# Shaping an antibody interface against human CHCHD7

This site on CHCHD7 (coiled-coil-helix-coiled-coil-helix domain-containing protein 7) poses a mixed chemical problem. Aromatic rings lie among acidic and basic side chains, spread over helices and a connecting loop. An antibody must cover the rings while leaving the charges paired or exposed to water.

Target sequence: MPSVTQRLRDPDINPCLSESDASTRCLDENNYDRERCSTYFLRYKNCRRFWNSIVMQRRKNGVKPFMPTAAERDEILRAVGNMPY

Starting antibody Fv: VH: EVQLVESGAEVKKPGSSVKVSCKASGGTFSDYAISWVRQAPGQGPEWMGWIIPIFGTAKYAPKFQGRVTITADDFAGTVYMELSSLRSEDTAMYYCAREDWSKYYYMDVWGKGTTVTVSS VL: QSVLTQPPSVSAAPGQKVTISCSGSSSNIGNNYVSWYQQLPGTAPKLLIYDNNKRPSGIPDRFSGSKSGTSATLGITGLQTGDEANYYCGTWDRSLSAGVVFGGGTKLTVL

Predicted structure:
Amino acid sequence: MPSVTQRLRDPDINPCLSESDASTRCLDENNYDRERCSTYFLRYKNCRRFWNSIVMQRRKNGVKPFMPTAAERDEILRAVGNMPY
Amino acid sequence: EVQLVESGAEVKKPGSSVKVSCKASGGTFSDYAISWVRQAPGQGPEWMGWIIPIFGTAKYAPKFQGRVTITADDFAGTVYMELSSLRSEDTAMYYCAREDWSKYYYMDVWGKGTTVTVSS
Amino acid sequence: QSVLTQPPSVSAAPGQKVTISCSGSSSNIGNNYVSWYQQLPGTAPKLLIYDNNKRPSGIPDRFSGSKSGTSATLGITGLQTGDEANYYCGTWDRSLSAGVVFGGGTKLTVL
Repeated sequence: MPSVTQRLRDPDINPCLSESDASTRCLDENNYDRERCSTYFLRYKNCRRFWNSIVMQRRKNGVKPFMPTAAERDEILRAVGNMPY
Repeated sequence: EVQLVESGAEVKKPGSSVKVSCKASGGTFSDYAISWVRQAPGQGPEWMGWIIPIFGTAKYAPKFQGRVTITADDFAGTVYMELSSLRSEDTAMYYCAREDWSKYYYMDVWGKGTTVTVSS
Repeated sequence: QSVLTQPPSVSAAPGQKVTISCSGSSSNIGNNYVSWYQQLPGTAPKLLIYDNNKRPSGIPDRFSGSKSGTSATLGITGLQTGDEANYYCGTWDRSLSAGVVFGGGTKLTVL
């Protein structure tokens, strides 16, 4: 039975998996003190913002899948040249 | 505008469990944590715990640790709170409330609440 | 028995000013931001003040918040009969079993 956790772990669905894992680790290590994890949260949010902008471009241009696959995202990041988040 | 809707009122017997759902209309939970807060008649609010659905991470208040489980189905846009080993003291209004998971703990959107009554 | 202590009631006439205090400790109010909630009879709580002194959109500026040391204060000026409600402070508590804590509430009566 597919769970929310299984869908969140799918790299083709979750482009920001490593950033969410880093945020979760920070919360676990700091007794869920959100204030101590703000840098990790910002990186996650920037990651989501970046890929959401790519999804919006692809929707506009009719390019499917709208969320790029993990392989396609690697190509996009290489083309950008520096980590955008 | 986001609205939170809890599942309907429930009457339960002592020793049983209750599972309440919370669904966001007009939005998703991807940017938010969902807290569960209860309020017994004539009492102040009492925080039970929260979940960050996109991270799958839940935190429980010490009073409820071991009796409460908070889960999420991000695909359905629904958060659940299950409270076990019910007793009459658990009779209360139960709210889900939204908060930004990256900010200080304040709850900017509240559901209308749902009553759980524990009686024999 | 609330971690945060509020007076159980306050009252004042329409048009007057009232303050509601919330007393805590260094593990909560002293090192964390305070929020305030209004609960009108028969309704869910509603956010009035966040981050000690900020108002969300739609909350009139006659509601104000402040914090000093381990205490927070909600101020309400120009009292209206529609302000009759219970008011709760809330904050994060960083003690051993960290979590959100609320005050026991203050009932405001407007003559």

Every structure and outcome here is a model's prediction, not an experimental result. Residues are numbered sequentially along each chain rather than by an antibody convention.

## Heavy-chain W50L and K103P, light-chain N31K

Changing heavy-chain W to L at position 50 and K to P at position 103, with light-chain N to K at position 31, leaves predicted affinity about level.

In CDR-H2, the smaller L50 only grazes target Y32, which tryptophan rests against. In CDR-H3, P103 trades a faint contact with target R34 for packing against E35, while neighboring S102 loses its contacts. Neither residue at light-chain position 31 engages the target. The starting design stays.

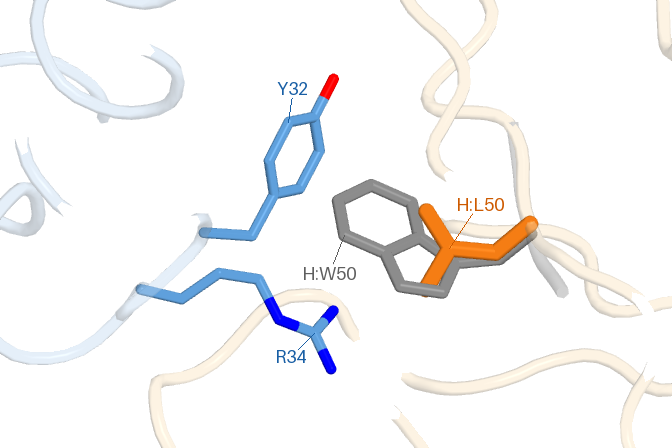
Heavy-chain W50L near target Y32 and R34, with the old side chain gray, the new one orange and target residues blue. Only one of the repeated predictions is pictured each time, with dashes for its possible hydrogen bonds; the discussion ignores those that don't recur across predictions.

## Heavy-chain F55S, A58W and Y105L

Following heavy-chain F to S at position 55, A to W at position 58 and Y to L at position 105, the antibody is expected to bind less tightly.

Beforehand, F55 lies against target S20, S23, F41 and Y44, A58 brushes target Y32, and Y105 hydrogen-bonds to the target loop and R34. Removing two rings plausibly costs packing, but the new complex cannot be placed reliably, so the cause is uncertain. The changes are dropped.

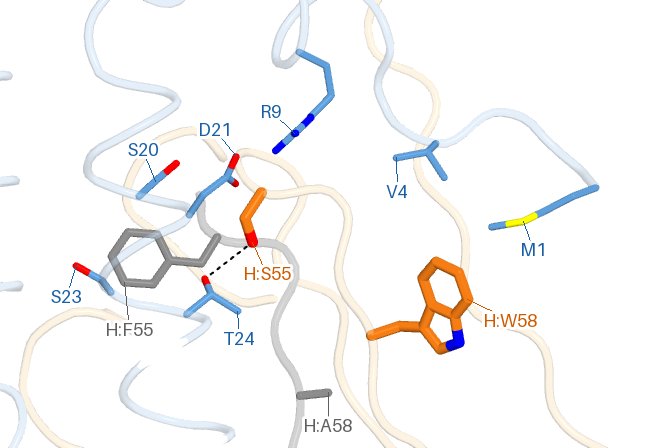
Heavy-chain F55S and A58W, with target residues including S20, S23 and T24.

## Heavy-chain W50G, G56K and Y105F

Against the best design so far, heavy-chain W to G at position 50, G to K at position 56 and Y to F at position 105 give roughly equivalent predicted binding.

G50 gives up target Y32, and K56 just reaches target L8. F105 loses tyrosine's hydrogen bonds but still rests on target R34, suggesting that the ring matters more than its hydroxyl. A new backbone hydrogen bond between heavy-chain T57 and target Y32 may also compensate. Nothing carries forward.

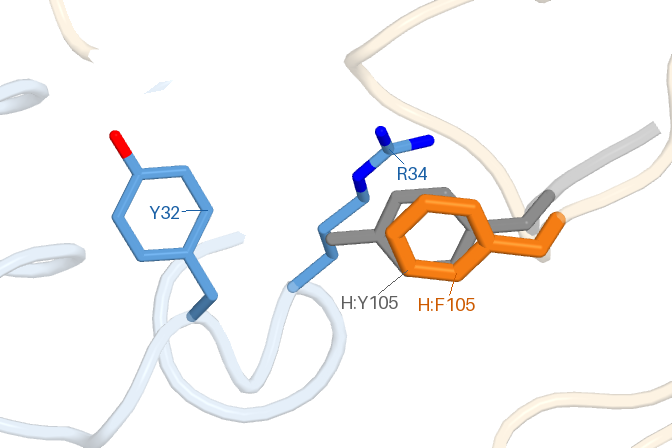
Heavy-chain Y105F beside target Y32 and R34.

## Heavy-chain E99K, W101F and Y104N, light-chain A98Y

Consider heavy-chain E to K at position 99, W to F at position 101 and Y to N at position 104, plus light-chain A to Y at position 98. Predicted binding hardly changes.

K99 loses the salt bridge to target R34, F101 keeps target F41 but leaves Y44 and K45, and N104 releases target E35. Light-chain Y98 loses alanine's faint contact with target N31. The antibody shifts, and new contacts, including a salt bridge from heavy-chain D31 to target K45, may offset these losses. The starting design remains.

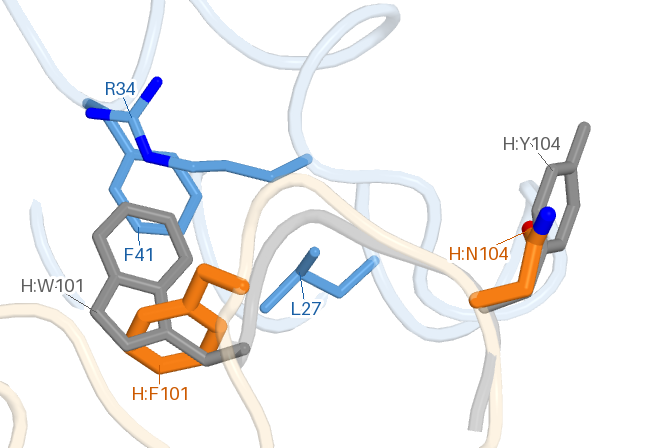
Heavy-chain W101F and Y104N near target L27, R34 and F41, with the old antibody overlaid on the new pose.

## Heavy-chain W50L, T57K and S102E, light-chain S95K

The variant with heavy-chain W to L at position 50, T to K at position 57 and S to E at position 102, plus light-chain S to K at position 95, is predicted to enhance affinity.

K57 keeps threonine's contact with target Y32, reaches T24 and pairs with acidic D28. E102 replaces a hydrogen bond to target K45 with a salt bridge. L50 and light-chain K95 only skim the target. Charge pairing is a plausible explanation, though no change is isolated. This becomes the best design so far.

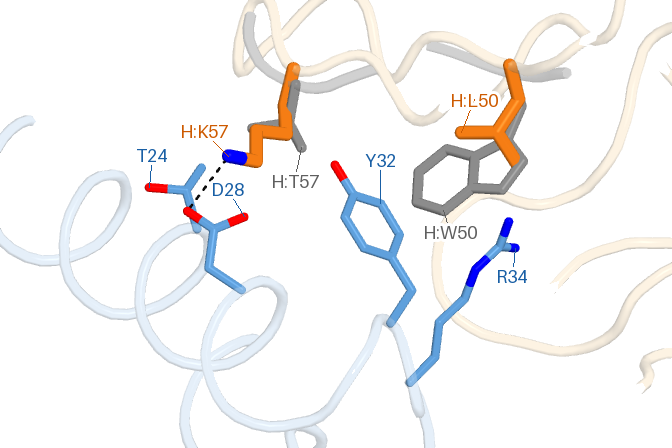
Heavy-chain T57K and W50L with target T24, D28, Y32 and R34.

## Heavy-chain L50M and E102S

Heavy-chain L to M at position 50 and E to S at position 102 yield a predicted affinity gain.

Flexible, unbranched methionine restores packing against target Y32. S102 returns to a hydrogen bond with target K45, so that salt bridge appears dispensable. Nearby, heavy-chain W101 regains target Y44, and heavy-chain K103 adds a backbone hydrogen bond to target R34. Both changes carry forward, their separate contributions unknown.

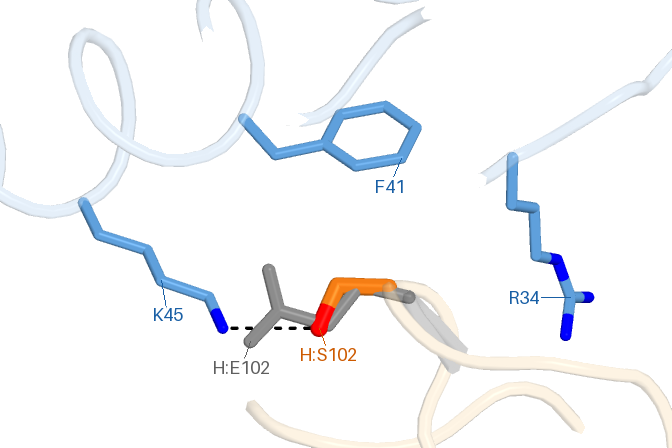
Heavy-chain E102S with target R34, F41 and K45.

## Heavy-chain Y105S

Following heavy-chain Y to S at position 105, the antibody is expected to bind far less tightly.

Tyrosine lies against target R34 and hydrogen-bonds to both it and the Y32 backbone. Serine scarcely reaches R34. Since phenylalanine is tolerated in an earlier combination, the likeliest loss is the ring's broad surface against arginine. Y105 stays.

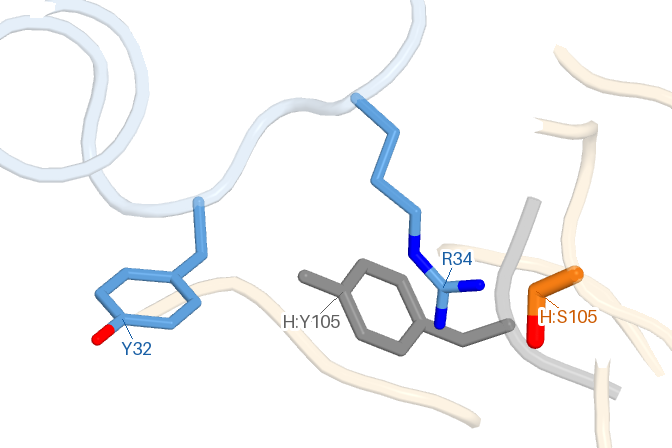
Heavy-chain Y105S beside target Y32 and R34.

## Heavy-chain E99D, K103E and Y104W

Against the best design so far, heavy-chain E to D at position 99, K to E at position 103 and Y to W at position 104 give weaker predicted binding.

The shorter D99 loses its salt bridge to target R34, and E103 forms one instead. W104 leaves target E35 for L27, Y32, R34 and F41, while heavy-chain D100 and W101 lose their backbone hydrogen bonds to R34. The added packing apparently fails to repay this disturbance of CDR-H3. The changes are dropped.

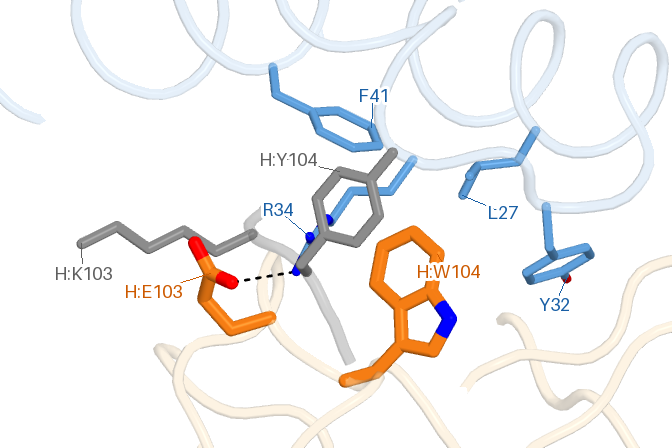
Heavy-chain Y104W and K103E near target L27, Y32, R34 and F41, with the old antibody overlaid on the new pose.

## Heavy-chain E99D and Y104F, light-chain K95S

Take heavy-chain E to D at position 99 and Y to F at position 104, with light-chain K to S at position 95. Together they hurt predicted binding.

D99 keeps the salt bridge to target R34, and light-chain S95 gains a backbone hydrogen bond to target N31. Lacking a hydroxyl, F104 leaves target E35 and makes a backbone hydrogen bond to R34. Its neighbors K103 and Y105 lose hydrogen bonds to target R34 and Y32 respectively, which may explain the decline. None is kept.

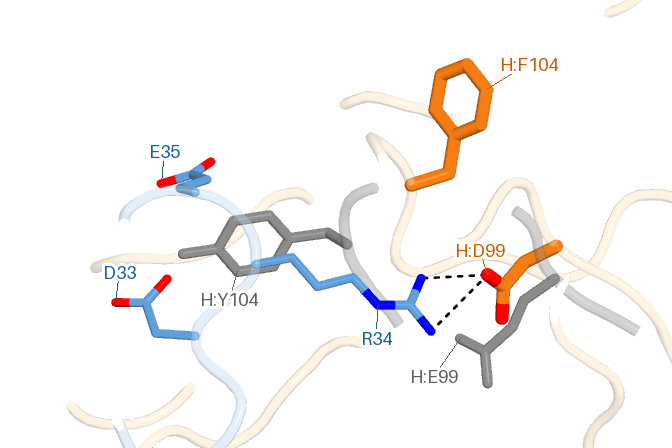
Heavy-chain Y104F and E99D with target D33, R34 and E35.

## Light-chain S35N

Light-chain S to N at position 35 is modelled as slightly affinity-enhancing.

Neither residue at this CDR-L1 position makes lasting contact with the target, so the contacts do not explain the small gain. N35 joins the best design so far.

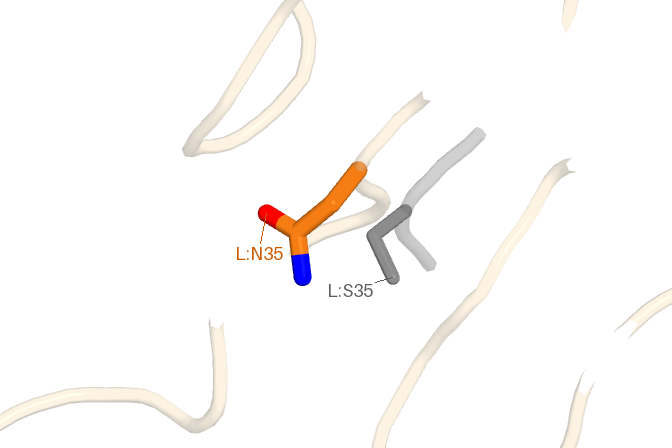
Light-chain S35N, with no target residue near enough to draw.

## Heavy-chain Y104W, light-chain K95S

Heavy-chain Y to W at position 104 with light-chain K to S at position 95 brings a predicted affinity loss.

W104 moves from target E35 onto D33 and R34. Heavy-chain W101 and Y105 lose hydrogen bonds to R34, and Y105 also loses its bond to target Y32, suggesting that the larger ring unsettles its neighbors. Light-chain S95 again bonds to target N31. Neither change is kept.

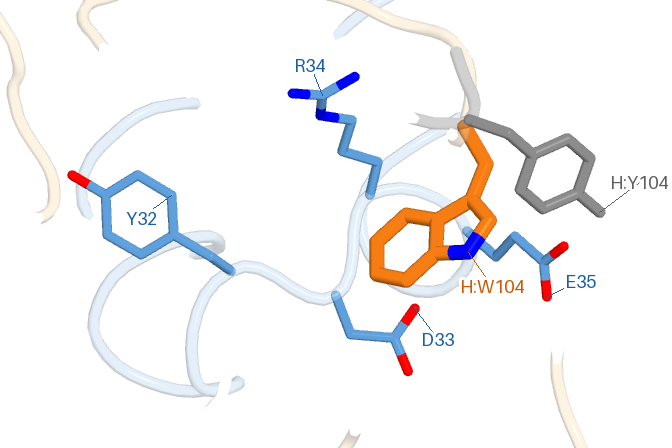
Heavy-chain Y104W among target Y32, D33, R34 and E35.

## Light-chain K95S

Against the best design so far, light-chain K to S at position 95 alone gives about equivalent predicted binding.

In CDR-L3, S95 makes a backbone hydrogen bond to target N31 that lysine lacks, while adjacent R94 loses one. This points to W104 as the previous design's liability. Heavy-chain Y104 also releases target E35 without evident cost, so that contact alone seems not to explain tyrosine's value. K95 stays.

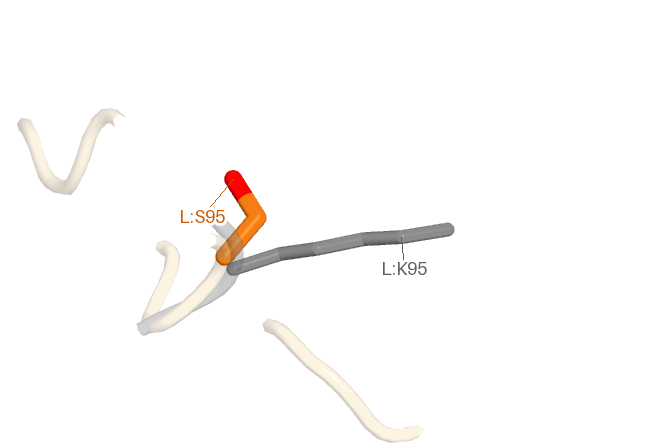
Light-chain K95S, with no target residue within drawing range.

## Heavy-chain E99D and K103E

Now consider heavy-chain E to D at position 99 and K to E at position 103. They leave predicted binding about the same.

D99 preserves the salt bridge to target R34. E103 preserves the backbone hydrogen bond to it, which need not depend on side-chain charge. Their tolerance further implicates W104 in the earlier design containing all three. Neither is adopted.

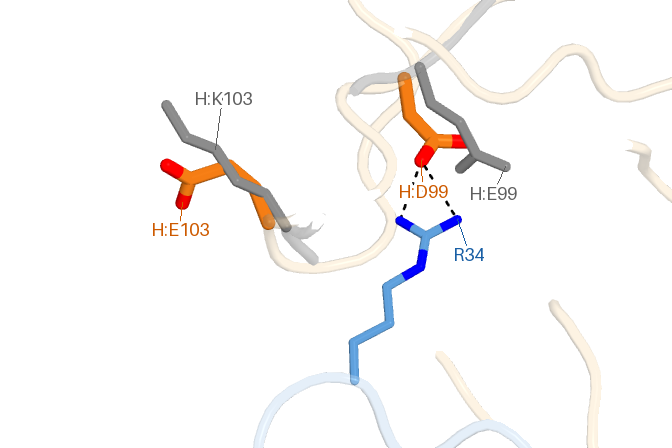
Heavy-chain E99D and K103E around target R34.

## Heavy-chain S102D, light-chain L96Q

Heavy-chain S to D at position 102 with light-chain L to Q at position 96 is predicted to preserve affinity.

D102 stays against target F41 and turns the hydrogen bond to K45 into a salt bridge. Q96 makes a backbone hydrogen bond to target N31, which leucine only brushes, but light-chain R94 loses its own. The cost of stripping water from charges may cancel the new pairing. These changes are set aside.

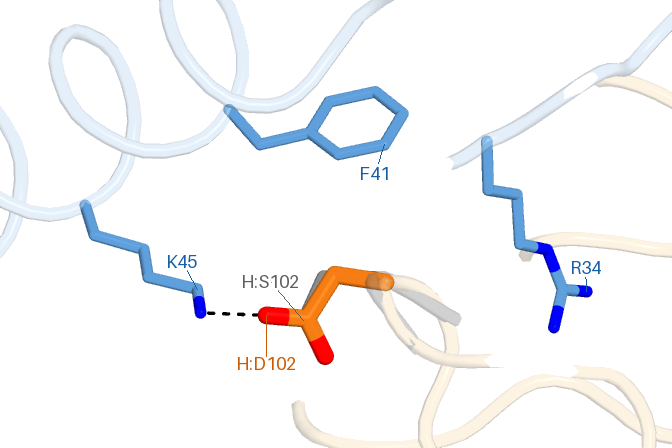
Heavy-chain S102D with target R34, F41 and K45.

## What this target wants from a binder

The overall best design carries heavy-chain M50 and K57 with light-chain N35 and K95. Its modelled interface is confident, and its predicted binding is far better than the starting design's.

Final sequence: VH: EVQLVESGAEVKKPGSSVKVSCKASGGTFSDYAISWVRQAPGQGPEWMGMIIPIFGKAKYAPKFQGRVTITADDFAGTVYMELSSLRSEDTAMYYCAREDWSKYYYMDVWGKGTTVTVSS VL: QSVLTQPPSVSAAPGQKVTISCSGSSSNIGNNYVNWYQQLPGTAPKLLIYDNNKRPSGIPDRFSGSKSGTSATLGITGLQTGDEANYYCGTWDRKLSAGVVFGGGTKLTVL

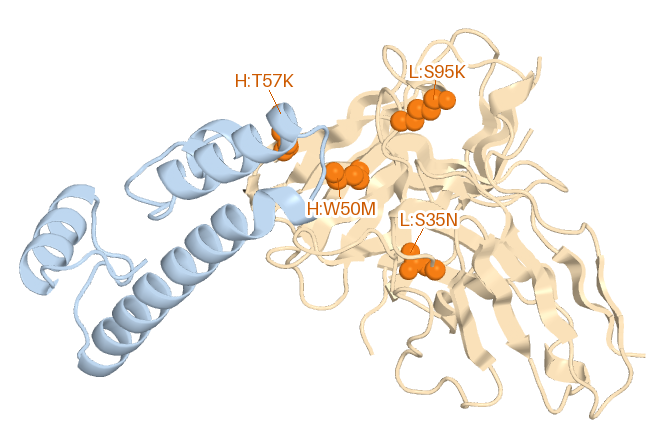
The final complex, with the target pale blue, the antibody pale orange and side chains that differ from the start as orange spheres.

The predictions favor a CDR-H3 that surrounds target R34, with an aromatic ring at heavy-chain position 105 and backbone hydrogen bonds from positions 100, 101 and 103. Either acid at position 99 can pair with that arginine. Heavy-chain F55 and W101 cover the helical surface around target Y44, and serine suffices at position 102.

In CDR-H2, the favored combinations put methionine at position 50 against target Y32 and lysine at position 57 beside target D28. Light-chain N35 adds a small, unexplained benefit.

The predictions argue against shrinking heavy-chain Y105 to serine or enlarging Y104 to tryptophan and, less certainly, against F104 or losing the F55 ring. Extra contacts seem to offer little when they displace the hydrogen bonds around target R34.